The starting design was a nanobody modelled against the citrate lyase acyl carrier protein from Treponema.

Target sequence: MEILHAATAGTLESSDVQITVLPSGELDVTIESDVIHQYGNHIRQLIMDALQRMGVQRGEIRVIDKGALDCTLEARLETVLHRAADKLVPEKWGK

Starting nanobody: EVQLVESGGGVVQPGGSLRLSCVASRIDISNRIMAWYRQTPGNQRDWLATIFGNGSTDYADSVKGRFTVSRDNAKNTVYLQMNSLRPEDTALYYCRDLYYDYWGQGTLVTVSS

Modelled complex:
Amino acid sequence: MEILHAATAGTLESSDVQITVLPSGELDVTIESDVIHQYGNHIRQLIMDALQRMGVQRGEIRVIDKGALDCTLEARLETVLHRAADKLVPEKWGK
Amino acid sequence: EVQLVESGGGVVQPGGSLRLSCVASRIDISNRIMAWYRQTPGNQRDWLATIFGNGSTDYADSVKGRFTVSRDNAKNTVYLQMNSLRPEDTALYYCRDLYYDYWGQGTLVTVSS
Repeated sequence: MEILHAATAGTLESSDVQITVLPSGELDVTIESDVIHQYGNHIRQLIMDALQRMGVQRGEIRVIDKGALDCTLEARLETVLHRAADKLVPEKWGK
Repeated sequence: EVQLVESGGGVVQPGGSLRLSCVASRIDISNRIMAWYRQTPGNQRDWLATIFGNGSTDYADSVKGRFTVSRDNAKNTVYLQMNSLRPEDTALYYCRDLYYDYWGQGTLVTVSS
């Protein structure tokens, strides 16, 4: 899976996570979380497992966690990665 | 204690070759995303190469065709084969486990006539 353009999924609301992905020359993941010291390693493991599973080799992944459940984080990540990798991103309607 | 230990650095003439090793202890790096970086004094670390869990590899343009990253899961080791070395390749070389964001201590490579 190739990251072709910027995309964002999720919100900064309580119990959610906002994930932004950008094209990059390398693979790098940065994580901010209200609970970084307690759960930062777990959050990183979930992200890295998903990136490997989806075959992402290059991209900048920025995660801002507000206490999301694992399933929420995984859903947001999958959504944002598919958006960013979509080669057929709709052009403006009614050109 | 988890450690990544780089070795194989040294002094080599331009056009020469070196093979760097990164041995992990107390962590299994089999099938993990591992990467090589280098750094010169006063500069940020530059990404060079990544080896992915499925064995696929990716390279920065500056080293593509000259450097090869590989792995030996039985030895819990990642390698960087460096060929056609240039003075500009002089740097401290680090391996990184991207899965846990661990870094090694670095091994020095000096390319000079």

All structures and binding outcomes here were computed, and none was measured. Numbering runs sequentially along each chain, without an antibody scheme.

The nanobody sat across a target helix and nearby loops. In CDR3, its Leu98 lay against target Leu27, and its Tyr99 covered the helix at Gln45, Met48 and Asp49. CDR1 reached target Gln52, CDR2 met target Gln57 and Arg58, and framework residues Tyr37 and Trp47 contacted target Glu26.

The first design changed the binder's arginine 96 to tyrosine and leucine 98 to phenylalanine, both in CDR3. Arg96 had formed a salt bridge with target Asp28 while lying near the like-charged Arg44, and Leu98 had touched target Leu27 and Arg44. Binding held steady, per the model, and the parent sequence was kept. The pose differed, with Tyr96 hydrogen-bonding to target Arg76 and Phe98 resting on target Ala75 and Arg76, so the result said little about the original site.

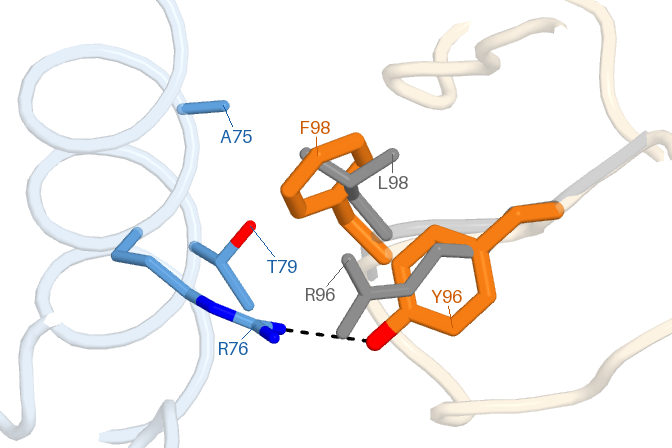
Arginine 96 to tyrosine and leucine 98 to phenylalanine, with the old binder laid onto the new pose, old side chains gray, new ones orange, and target Ala75, Arg76 and Thr79 blue. The close-ups each come from a single predicted structure, whose polar contacts are dashed; only those that persist from model to model count as bonds in the text.

Next came phenylalanine 52 to methionine in CDR2 and aspartate 101 to glutamine in CDR3, which had contacted target Gln57 and Arg44, respectively. Incorporating both boosted predicted affinity, and this became the parent sequence. Those contacts persisted, while Met52 and Tyr99 both reached target Gln52, although the binder lost the Ser56 hydrogen bond and Arg96 salt bridge. Flexible methionine may have fitted better beside the helix, but neither mutation was isolated.

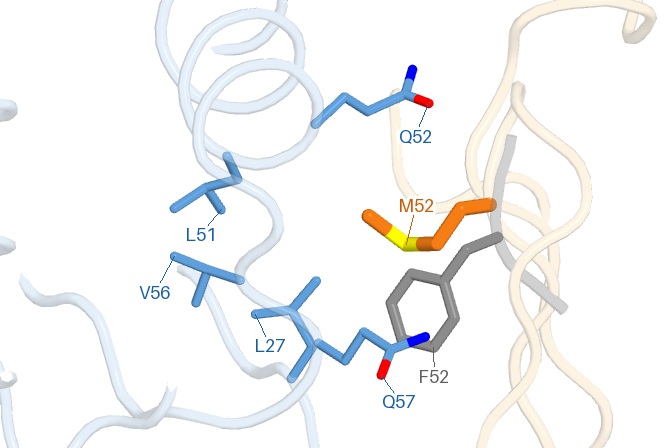
Phenylalanine 52 to methionine, near target Leu27, Gln52 and Gln57.

Tyrosine 59 to glutamate in CDR2 was paired with tyrosine 99 to methionine. The Tyr59 backbone had hydrogen-bonded to target Arg58, and Tyr99 had lain along the target helix, bonding to Asp49 and Gln52. This variant's computed binding was far weaker than the parent's. No reliable pose emerged, plausibly because methionine could replace neither the ring nor the hydroxyl of Tyr99.

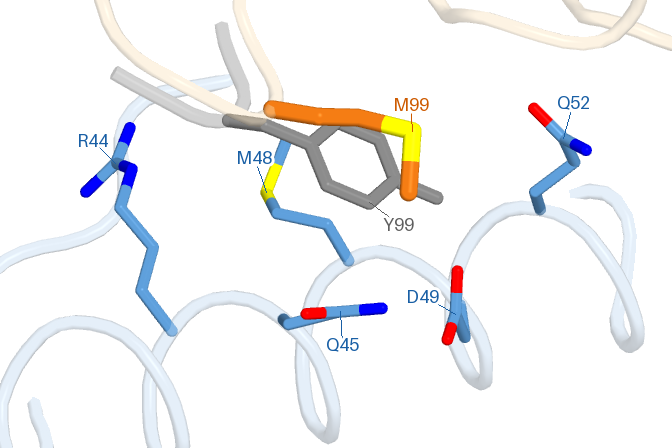
Tyrosine 99 to methionine, near target Met48, Asp49 and Gln52.

The next design changed arginine 32 to histidine in CDR1 and threonine 57 to histidine in CDR2. Arg32 had grazed target Gln52, and the Thr57 backbone had bonded to target Gln57. Modelled binding stayed about level, so the parent remained. His32 made no lasting contact, His57 only brushed target Gln57, and Met52 slipped off target Gln52. Both mutated side chains appeared peripheral.

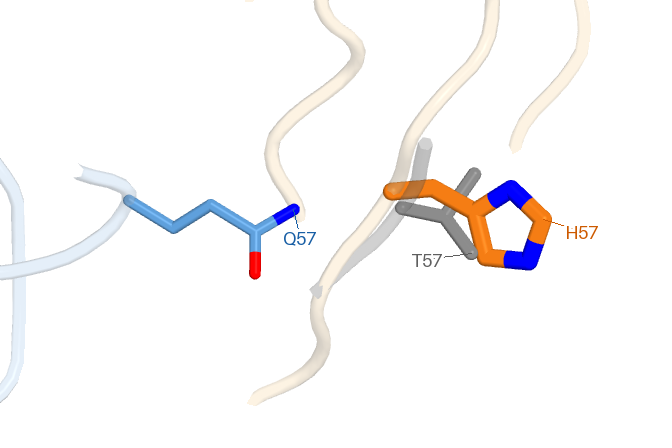
Threonine 57 to histidine, beside target Gln57.

Isoleucine 33 to threonine in CDR1 came with methionine 52 to tryptophan. Ile33 had nestled against target Leu27, Met48 and Gln52, and Met52 against target Gln52 and Gln57. Together the mutations sharply reduced expected affinity. The model found no dependable pose; lost hydrophobic surface at 33 or crowding at 52 could have been responsible.

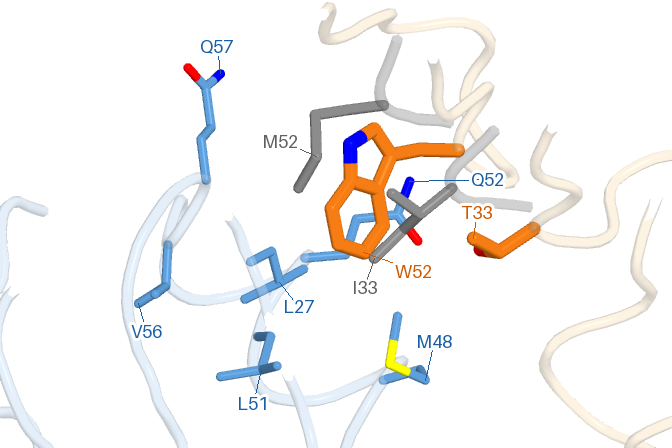
Isoleucine 33 to threonine and methionine 52 to tryptophan, near target Leu27, Met48, Gln52 and Gln57.

Serine 30 to arginine in CDR1 accompanied aspartate 58 to threonine in CDR2. Ser30 had no stable contact, whereas Asp58 had touched target Gln57 and formed a salt bridge with Arg58. Predicted binding was stronger than the parent's, and both mutations were carried forward. Arg30 stayed free, Thr58 rested on the same two target residues, and binder Trp47 lost contact with target Arg58. The salt bridge seemed dispensable, but the contacts did not explain the gain.

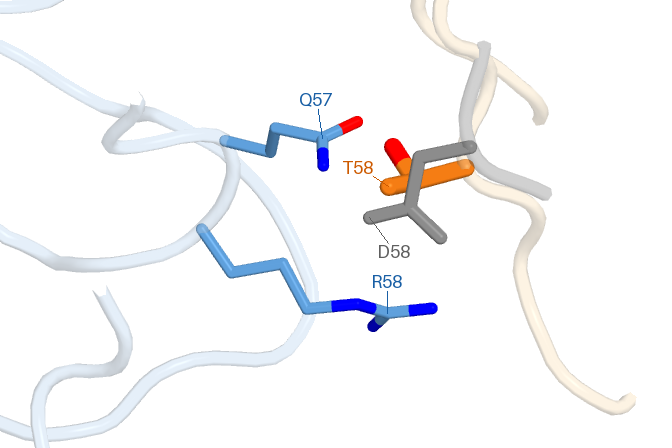
Aspartate 58 to threonine, beside target Gln57 and Arg58.

Isoleucine 33 to tyrosine and tyrosine 99 to asparagine replaced two residues that shared target Met48 and Gln52. Binding dropped in the model. Tyr33 kept its predecessor's contacts and added hydrogen bonds to the target backbone at Leu51, Gln52 and Val56. Asn99, however, lost the bonds to target Asp49 and Gln52, and Leu98 left target Leu27 and Met48. The CDR3 losses probably outweighed the gains.

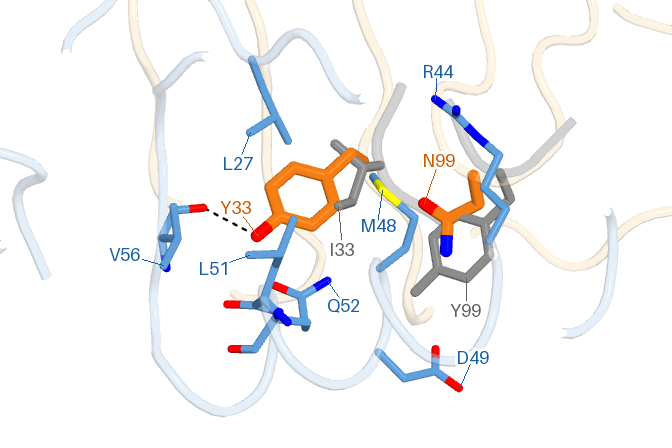
Isoleucine 33 to tyrosine and tyrosine 99 to asparagine, near target Met48, Asp49, Leu51 and Gln52.

The same helix-facing pair was then changed differently: isoleucine 33 to serine and tyrosine 99 to alanine. This greatly reduced computed affinity. Ser33 only skimmed the helix, and Ala99 touched target Arg44 and Met48 without reaching Asp49. Both were likely too small to cover this surface, and a restored salt bridge from binder Arg96 did not compensate.

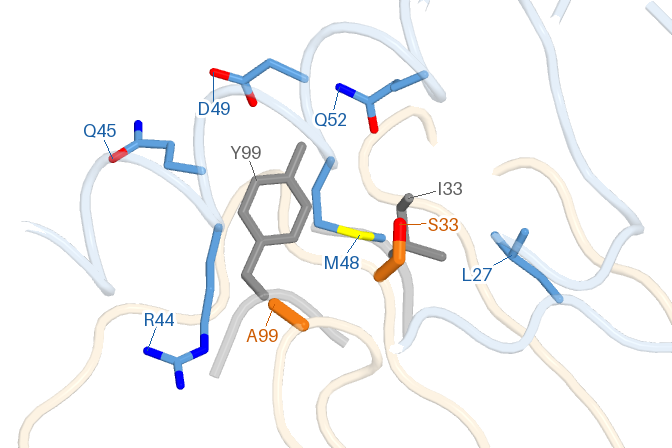
Isoleucine 33 to serine and tyrosine 99 to alanine, near target Arg44, Met48, Asp49 and Gln52.

Isoleucine 33 to glutamine was combined with glycine 53 to methionine in CDR2. Ile33 had covered target Leu27, Met48 and Gln52, and the Gly53 backbone had bonded to that same glutamine. Modelled binding was much weaker than the parent's. With no trustworthy pose, added polarity at 33 and bulk at 53 remained only possible causes.

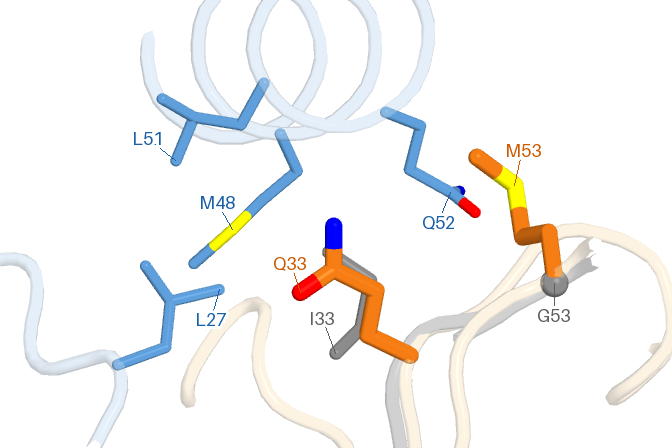
Isoleucine 33 to glutamine and glycine 53 to methionine, laid onto the earlier pose near target Leu27, Met48, Leu51 and Gln52.

Leucine 98 to tyrosine was tried alone, where leucine had lain against target Leu27 and Met48. Predicted binding fell steeply. Tyr98 retained both contacts and even hydrogen-bonded to the target's Leu27 backbone, but binder Ile33 lost target Met48. The larger, more polar ring may have fitted this hydrophobic patch poorly, though the contacts hardly explained so large a fall.

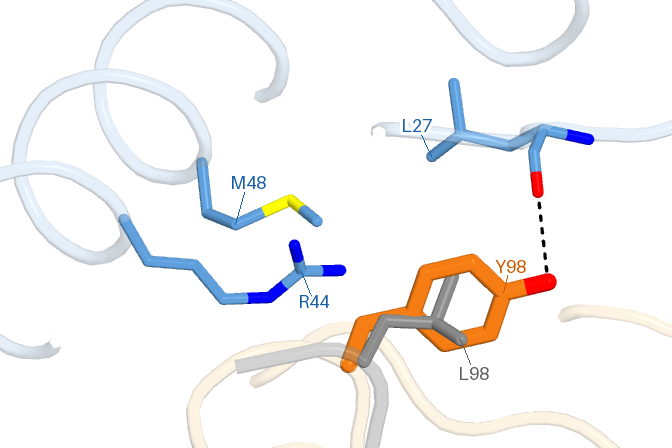
Leucine 98 to tyrosine, near target Leu27, Arg44 and Met48.

Methionine 52 to leucine altered the side chain spanning target Gln52 and Gln57. The mutation reduced expected affinity. Leu52 touched only Gln57 on the target, suggesting that a branched chain lacked methionine's reach or flexibility.

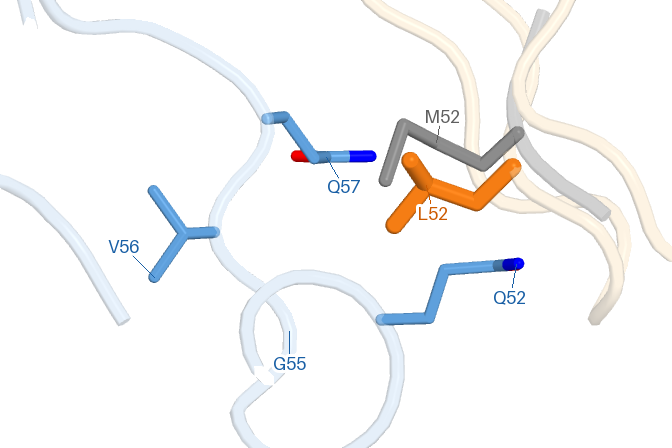
Methionine 52 to leucine, near target Gln52, Gly55, Val56 and Gln57.

Glycine 53 to histidine and threonine 58 to serine followed. Gly53 had bonded to target Gln52, and Thr58 had leaned on target Gln57 and Arg58. Computed binding was far weaker than the parent's. His53 added contacts with target Gln52, while Ser58 scarcely reached the target. Losing threonine's methyl group or glycine's backbone freedom might have been the cost.

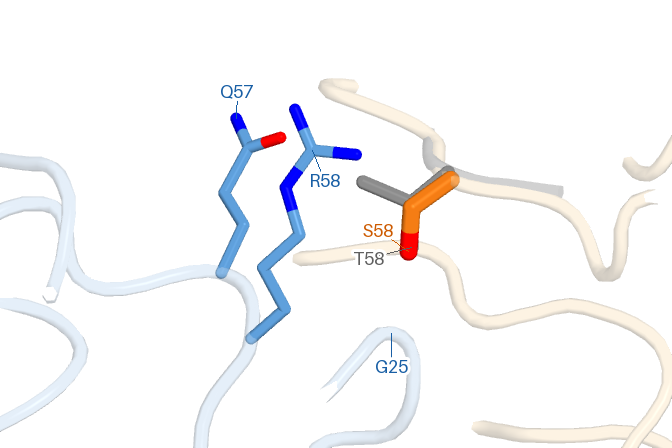
Threonine 58 to serine, near target Gly25, Gln57 and Arg58.

Arginine 32 to asparagine changed a residue that had only grazed target Gln52. Binding rose, per the model, and this became the parent sequence. Asn32 made no persistent contact, and binder Ile33 lost its packing against target Leu27 and Met48, so the contacts offered no clear reason for the improvement.

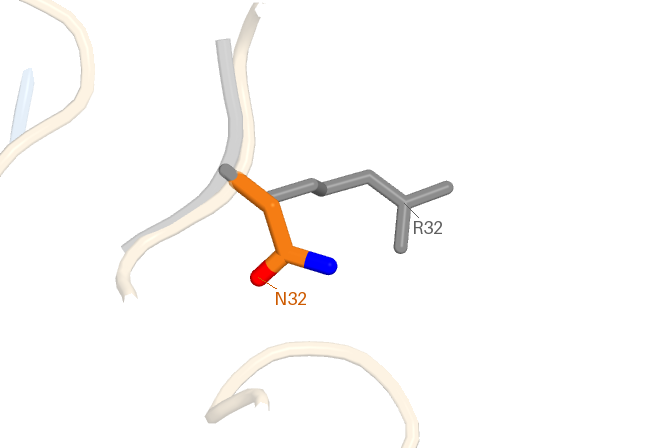
Arginine 32 to asparagine, with no target residue close enough to draw.

Serine 56 to threonine in CDR2 replaced a residue in faint contact with target Gln57. Incorporating it left predicted affinity about the same, and it was not kept. Thr56 hydrogen-bonded to that glutamine, perhaps gaining little over the bonds both could make with water.

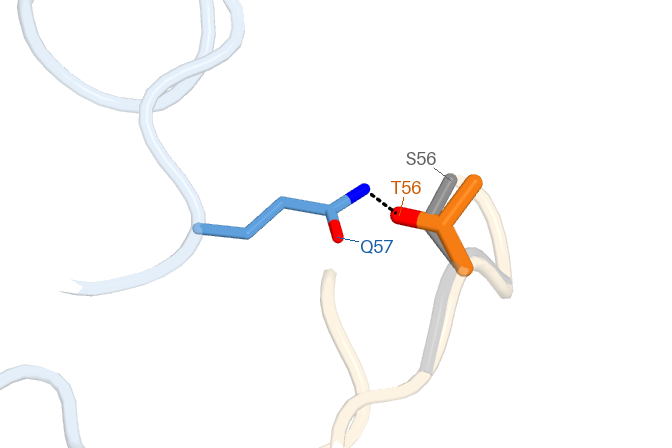
Serine 56 to threonine, beside target Gln57.

Serine 56 to isoleucine was paired with tyrosine 99 to arginine. Ser56 had brushed target Gln57, and Tyr99 had engaged target Gln45, Met48, Asp49 and Gln52. This variant's modelled binding was far weaker than the parent's. Ile56 settled against target Gln57, and Arg99 formed a salt bridge with target Asp49, but neither Arg99 nor Leu98 covered target Met48. Charge pairing seemed a poor substitute for aromatic packing.

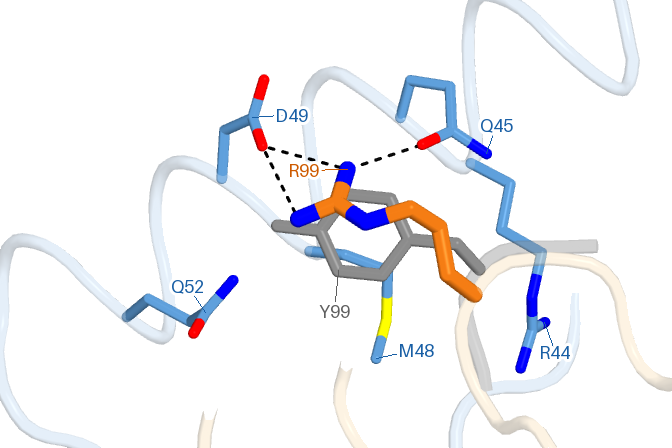
Tyrosine 99 to arginine, near target Gln45, Met48, Asp49 and Gln52.

Tyrosine 99 to arginine recurred with tyrosine 100 to tryptophan, where Tyr100 had lightly touched target Gln45. Binding dropped sharply in the model. Trp100 lay against that glutamine, while Arg99 again paired with target Asp49 and missed Met48 and Gln52. The repeat pointed to the loss of Tyr99, although that mutation was never isolated.

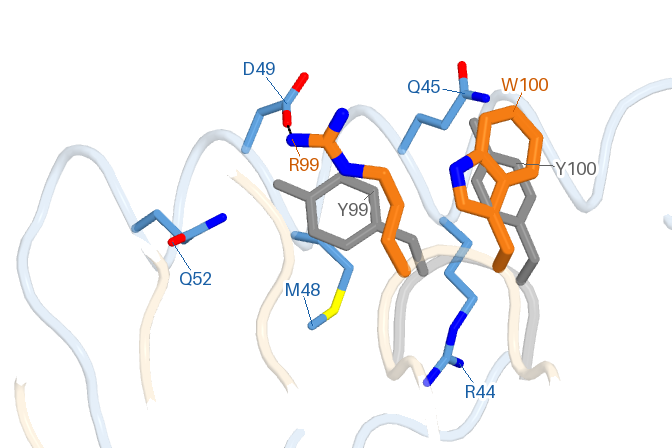
Tyrosine 99 to arginine and tyrosine 100 to tryptophan, near target Gln45, Met48 and Asp49.

Tyrosine 59 to glutamine changed a residue now only marginally touching target Arg58. It did not appreciably alter computed affinity, and the parent stayed. Gln59 had no stable contact, which suggested that the earlier loss with Glu59 and Met99 owed more to position 99.

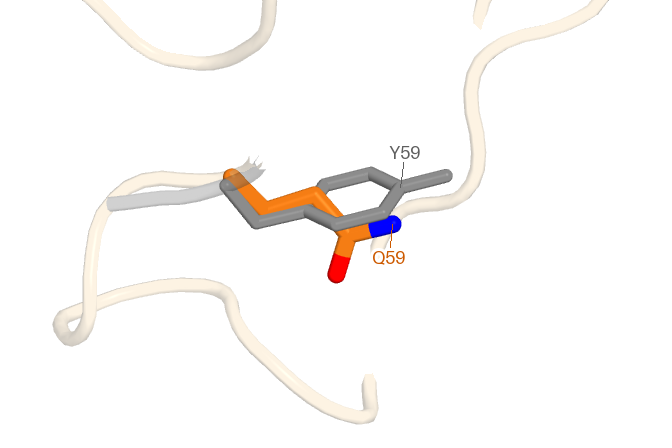
Tyrosine 59 to glutamine, with no target residue near enough to show.

Asparagine 31 to aspartate in CDR1 came with methionine 52 to tyrosine. The Asn31 backbone had bonded to target Gln52, and Met52 had spanned target Gln52 and Gln57. Predicted binding was weaker than the parent's. Asp31 kept the backbone bond, and Tyr52 and Ser56 gained hydrogen bonds to target Gln57. Like phenylalanine and leucine, Tyr52 missed target Gln52. That was at most a partial explanation, since the double-histidine design had lost the same contact without penalty.

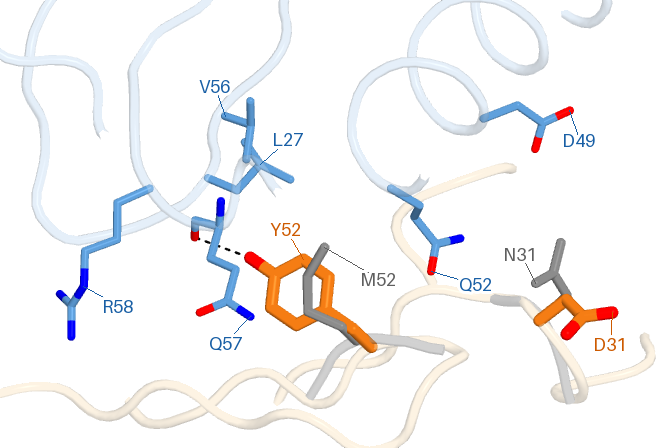
Asparagine 31 to aspartate and methionine 52 to tyrosine, near target Asp49, Gln52 and Gln57.

The best design overall carried serine 30 to arginine, arginine 32 to asparagine, phenylalanine 52 to methionine, aspartate 58 to threonine and aspartate 101 to glutamine. Its predicted binding was far stronger than the starting design's, with a confidently modelled interface.

Final nanobody: EVQLVESGGGVVQPGGSLRLSCVASRIDIRNNIMAWYRQTPGNQRDWLATIMGNGSTTYADSVKGRFTVSRDNAKNTVYLQMNSLRPEDTALYYCRDLYYQYWGQGTLVTVSS

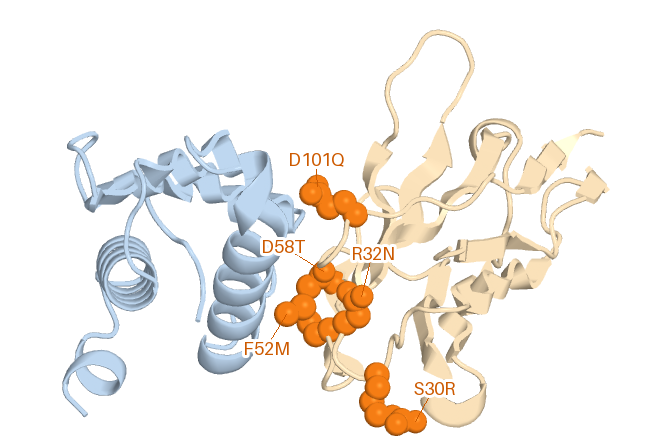
The final complex, with the target pale blue, the binder pale orange and side chains that differ from the start as orange spheres.

The predictions favored a binder that covered the target helix with tyrosine at 99, its ring against target Gln45 and Met48 and its hydrogen bonds reaching Asp49 and Gln52. They also favored compact, hydrophobic leucine at 98 against target Leu27 and Met48, flexible methionine at 52 between target Gln52 and Gln57, and threonine at 58 against target Gln57 and Arg58. Binder Ile33 and Gly53 were best retained beside target Gln52, although the evidence there, as at 58 and 99, came from paired mutations. Asparagine was preferred to arginine at 32, while 56 and 59 tolerated threonine and glutamine, respectively. The models disfavored replacing Tyr99, placing tyrosine at 98, using leucine or aromatic rings at 52, and giving up close packing for an extra hydrogen bond or salt bridge.